Target, a DUF3168 domain-containing protein from Pandoraea: MIEPLITGALAGIASGRVFNATAPANAQRPYAIFQKVGGQDASSLDGLAERMNARVQFVVWANTAKEAATVMRQVMVSLCGDELKGVPVGAPVGLHEPDTDWYGERLDISFWFTP

Starting binder, a nanobody (VHH): EVQLVESGGGLVQPGGSLRLSCAASGFTFKDLDWIHWVRRAPGKGEELVARIFLKYGITYYADSVKGRFTISADISKNTAYLQMNSLRVEDTAVYYCARVAVYYDSSGNWVSEIHWGQGTLVTVSS

The two are predicted to dock like this:
């Protein structure tokens, strides 16, 4: 269960606009969405401690590319340090939605943790 | 009435120690809660000093306090603590406790809610 760890660790980023799976309609930018996209969610024990893996996709939407990158950097600082030890899967990928002229960044982060 | 009450601040000499407490009133800490200690020094912005996720005891410390400060919680006493050792003049600040409650909303999404304490003053001076 990685979602409460992510939700709490990102509290306050993007003025609190951090959503699991979907953002509300009309959400102000910037905001972040996260969704678990893979990993080992069920326990499979080989000893005294259960280890869990989660691959979580993060998407930031913003009004400028610079703002999107800034928010994604804040996400990485919050999740990839000694506290949660998230490991980025590659580098952030820039997004641009031409119909809305929104800018985004996308990054998957891998987590291993013991419940 | 839901409150967080900090205590244990005061005047201390450089090199000394203080233990701050953050007691919940009107609610109980939950295992999905985070407890934060944030400080505000005169003329400076807010700095996250330390935080702890109660379920697993996962901690974070600012670089400025690593090795000197320890965050902990005693859920049976509904209280979190910040042990501050080897205090320096630059640690002078008002220290705030915050609870970050994490839960599912009615739509099934994970959300957080932040409750702040009123602060306790720590002064480190000769």

The site centred on the target's N-terminal helix, where P4, L5, T7, G8 and A9 offered mostly small or nonpolar side chains, with the acidic E83 on a loop nearby. Numbering is sequential along each chain and follows no antibody scheme. The nanobody met this helix with all three CDRs, and its R51 formed a salt bridge with target E83. None of these binders was made or assayed, so all structures and binding effects are predictions. Each mutant was built on and compared with the reference, the best design up to that point.

The first mutant, V102Q, replaced a CDR3 valine that rested on target P4 and T7. Set against the starting design, its predicted binding was inferior, and it was dropped. No reliable pose emerged, but a longer, polar glutamine probably suited this small nonpolar contact poorly.

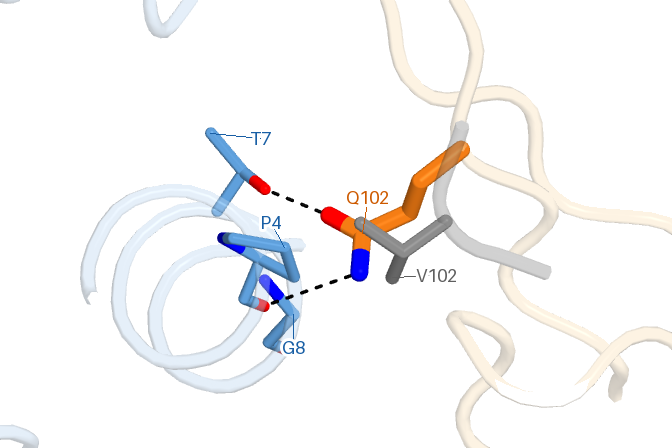
V102Q is shown with the old side chain in gray, the new one in orange, and target P4, T7 and G8 in blue. Dashes in these pictures mark polar contacts in a single prediction; a bond that most other predictions lack is treated as absent in the text.

F53G/T59Q/S112A changed F53 in CDR2, which lay against target L5, along with T59, which grazed target E83, and S112 in CDR3, which grazed target T7 and A11. With these mutations the modelled complex weakened, and the reference stood. The mutant could not be placed with confidence. Losing the ring over L5 was a plausible cause, though none of the mutations was tried alone.

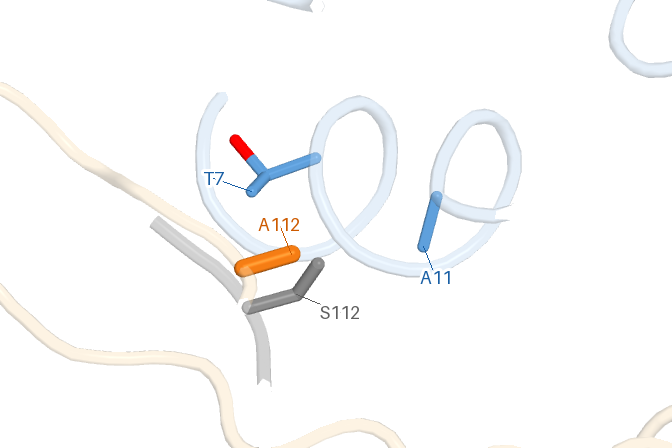
S112A is shown beside target T7 and A11.

F53Y added a hydroxyl to that same ring on target L5. The prediction was enhanced binding, and this mutant became the reference. Tyrosine kept the L5 contact and made no new one that would explain the gain.

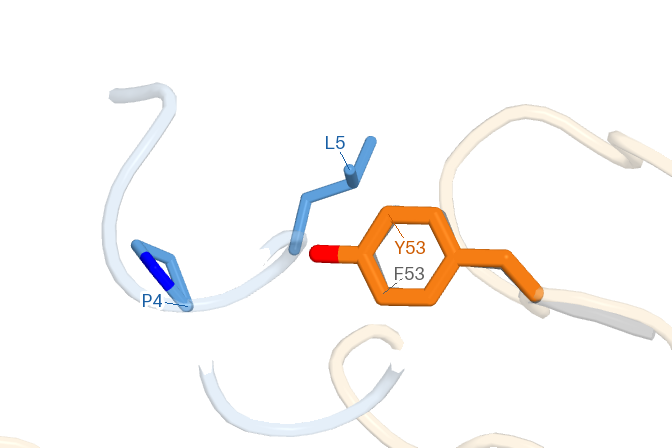
F53Y is shown with target P4 and L5.

W34P/R51I/S112Y altered all three CDRs. W34 in CDR1 had covered target G8, A9 and E83, while R51 in CDR2 had paired with E83 and hydrogen-bonded to the backbone of A9. S112 had only brushed target T7 and A11. Benchmarked against the reference, the mutant ranked far lower for predicted binding and was discarded. Its pose was uncertain. It probably suffered from losing a broad ring and a charged anchor together, although the added bulk at 112 could also have contributed.

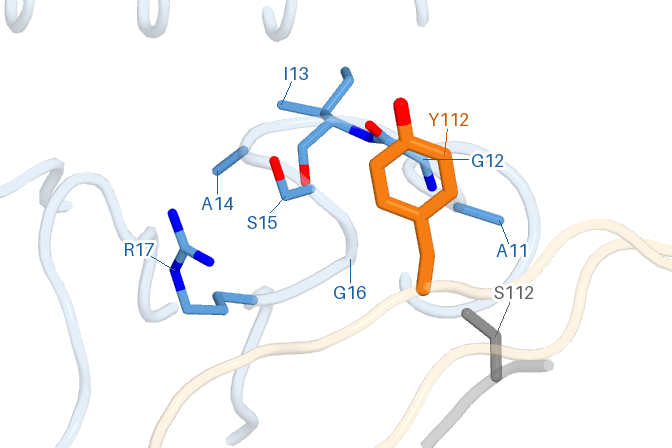
S112Y is laid onto the earlier design's pose, beside target residues A11 through R17.

R51T changed only the arginine that linked target E83 and the A9 backbone. Its computed binding was far inferior to that of the reference, so R51 stayed. There was no dependable pose, but a short, neutral threonine could not form the salt bridge and was unlikely to reach the backbone.

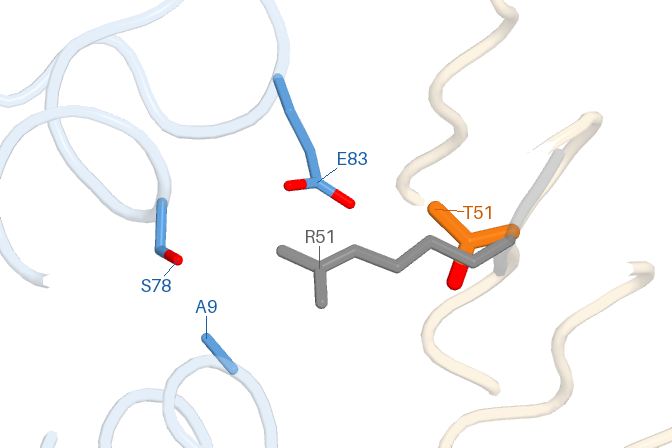
R51T is laid onto the earlier design's pose, with target A9, S78 and E83.

Y53F/L54I/V100G restored phenylalanine over target L5, changed a CDR2 leucine with no lasting target contact, and removed a CDR3 side chain that sat on target G8 and A11. Together, these mutations greatly weakened the predicted complex, and none was kept. The new contacts could not be established. Undoing F53Y presumably cost something, and glycine at 100 may have left a gap and loosened the loop, but the effects were not separated.

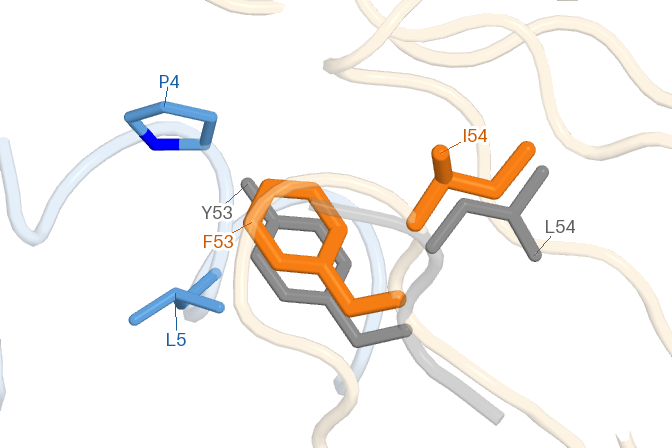
Y53F and L54I are shown with target P4 and L5.

W34H put a smaller, more polar ring in place of the tryptophan on target G8, A9 and E83. The prediction was sharply reduced binding, and the reference kept W34. No trustworthy pose was found. In this background, histidine may have been unable to make up for the lost packing surface.

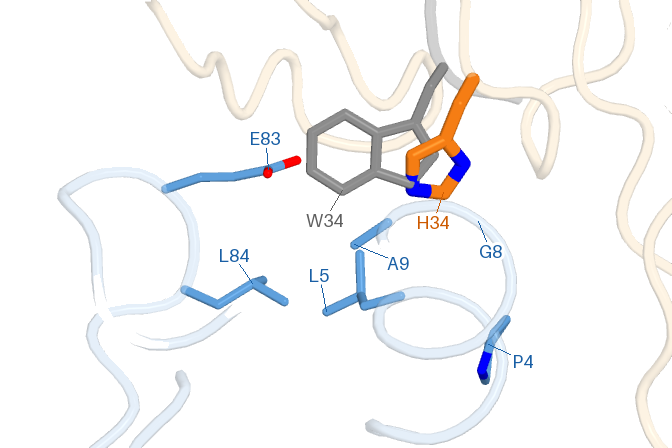
W34H is shown with target residues including L5, G8, A9 and E83.

V111T swapped a methyl for a hydroxyl on a CDR3 residue that only skimmed target T7. It ranked below the reference for predicted binding and was set aside. Threonine touched T7 just as lightly, but other contacts moved. Binder R51 gained a hydrogen bond to target S78, and binder N109 and the W110 backbone engaged target N20. Meanwhile, binder L32, R51 and I58 lost their packing against target P4, E83 and L84, respectively. Those losses may have outweighed the gains.

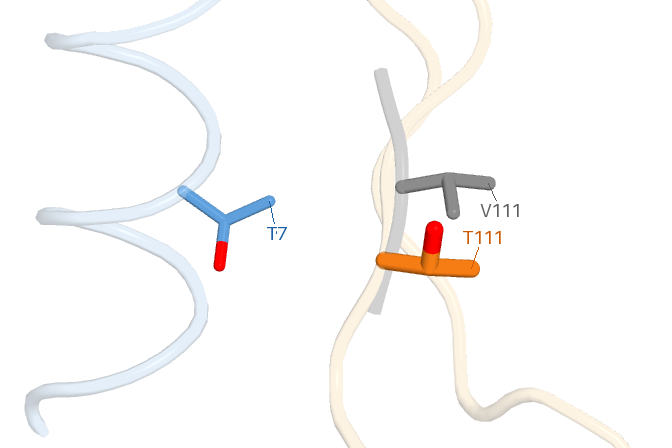
V111T is shown next to target T7.

Y104H changed a CDR3 tyrosine that had no consistent contact with the target. Its predicted binding was about the same as that of the reference, which stayed in place. Histidine made no steady contact either, in keeping with the neutral result.

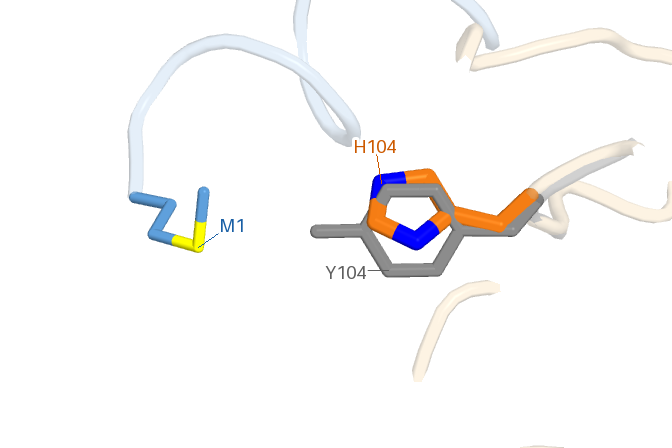
Y104H is shown with target M1.

W34H/V111T/S112P combined two earlier mutations with a proline in CDR3. W34 had lain over target G8, A9 and E83, V111 had grazed target T7, and S112 had grazed T7 and A11. Owing to this combination, the modelled complex strengthened, and the mutant became the reference.

The pose shifted. H34 kept the tryptophan's partners and added a hydrogen bond to target E83, P112 settled against target T7, and T111 remained marginal. Binder H36 gained a hydrogen bond to the backbone of target G8 and packed against A9 and A11, while the packing lost with V111T alone was lost again. Since W34H and V111T had each been unfavorable singly, proline may have shaped CDR3 to support a pose that suited histidine. S112P was never tried alone, however, so the gain belonged to the combination.

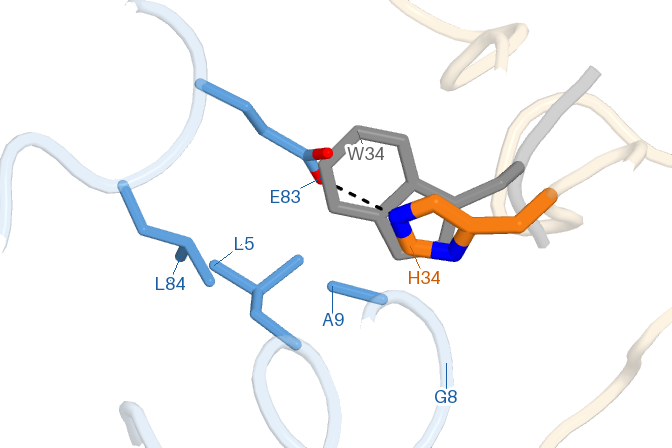
W34H is shown with target L5, G8, A9, E83 and L84.

H34W returned tryptophan to the position where histidine now touched target G8 and A9 and hydrogen-bonded to E83. The prediction was reduced binding, so H34 stayed. Tryptophan covered target L5, G8 and A9 but no longer engaged E83, and binder Y53, I58 and I114 lost contact with target E83, D82 and G16, respectively. The preference at 34 had thus reversed, probably because the shifted pose let histidine bond to E83.

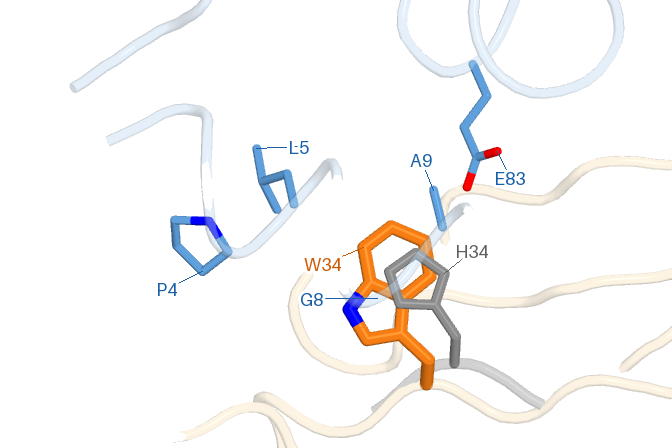
H34W is shown with target P4, L5, G8, A9 and E83.

Y104K placed a positive charge at the CDR3 position where tyrosine still lacked a steady target contact. Benchmarked against the reference, it ranked higher for predicted binding and was carried forward. Lysine found no regular partner, and binder I114 lost its contact with target A11, so the contacts did not explain the improvement.

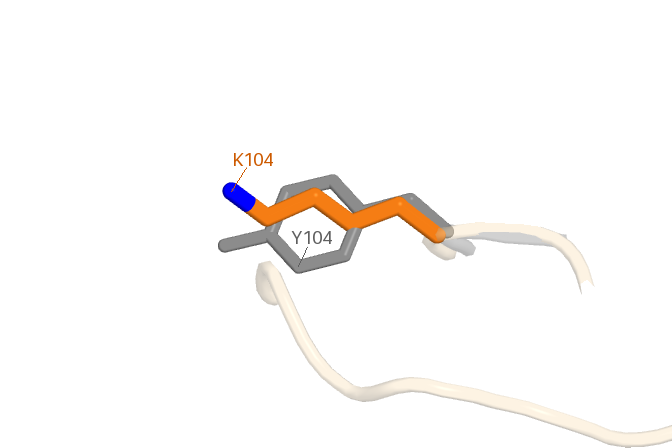
Y104K is shown with no target residue close enough to be drawn.

V100Q lengthened the CDR3 side chain resting on target A11 and made it polar. Set against the reference, its computed binding was far inferior, and valine was retained. The pose was unresolved, but an amide was probably hard to accommodate so close to the helix without a hydrogen-bonding partner.

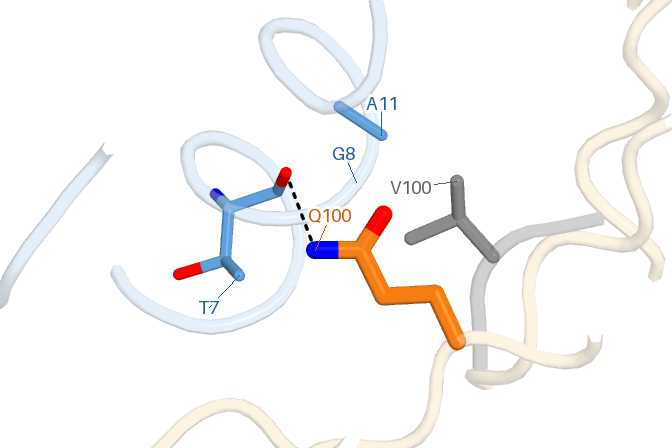
V100Q is shown with target T7, G8 and A11.

W110M replaced the CDR3 tryptophan that leaned on target E3 and P4 and made backbone hydrogen bonds with T7 and N20. With this mutation the predicted complex weakened greatly, and the reference was unchanged. No convincing pose remained. Flexible methionine probably could not replace the flat indole, which may also have held the backbone in position for those bonds.

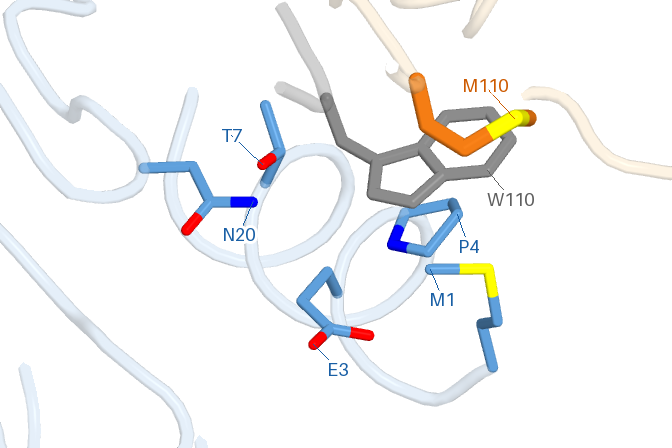
W110M is shown with target M1, E3, P4, T7 and N20.

H34W was tried again, now alongside K104, replacing the histidine that contacted target G8, A9 and E83. The prediction was greatly reduced binding, and H34 was kept. As before, tryptophan gained target L5 but gave up the E83 hydrogen bond, and binder Y53 and I58 lost target E83 and D82. This again suggested that engaging the acidic loop mattered, though the contacts did not explain the larger penalty.

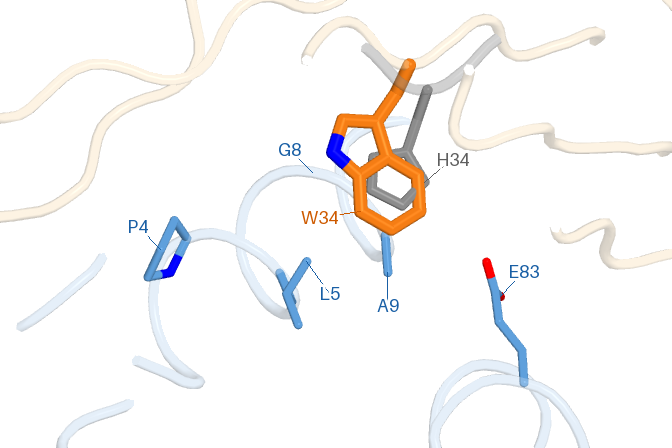
H34W is shown among target P4, L5, G8, A9 and E83.

The best design overall carried W34H/F53Y/Y104K/V111T/S112P: EVQLVESGGGLVQPGGSLRLSCAASGFTFKDLDHIHWVRRAPGKGEELVARIYLKYGITYYADSVKGRFTISADISKNTAYLQMNSLRVEDTAVYYCARVAVYKDSSGNWTPEIHWGQGTLVTVSS

Its predicted binding was far better than that of the start, and its interface was modelled with moderate confidence. The footprint extended to the loop after the helix, where framework V38 met target G12, and framework E46 and W116 met target S15.

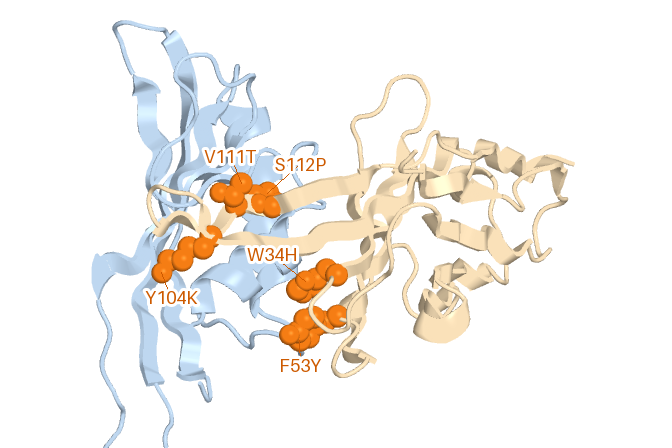
The final complex is shown with the target in pale blue, the binder in pale orange, and the side chains that differ from the start as orange spheres.

Overall, the predictions favored a binder that fitted closely against the target's helix and made polar bonds to its E83. On the binder, that meant a long, positive arginine at 51, an aromatic ring at 53, preferably tyrosine, a broad tryptophan at 110, and compact, nonpolar valines at 100 and 102. Histidine was favored at 34 only in the company of T111 and P112, in a pose that also brought H36 onto the target's backbone, so those three are best kept together. Lysine was favored at 104 without an evident contact. The changes to avoid, by the same predictions, were a short neutral residue at 51, glutamine at 100 or 102, loss of the ring at 110, and any choice at 34 made without regard to CDR3.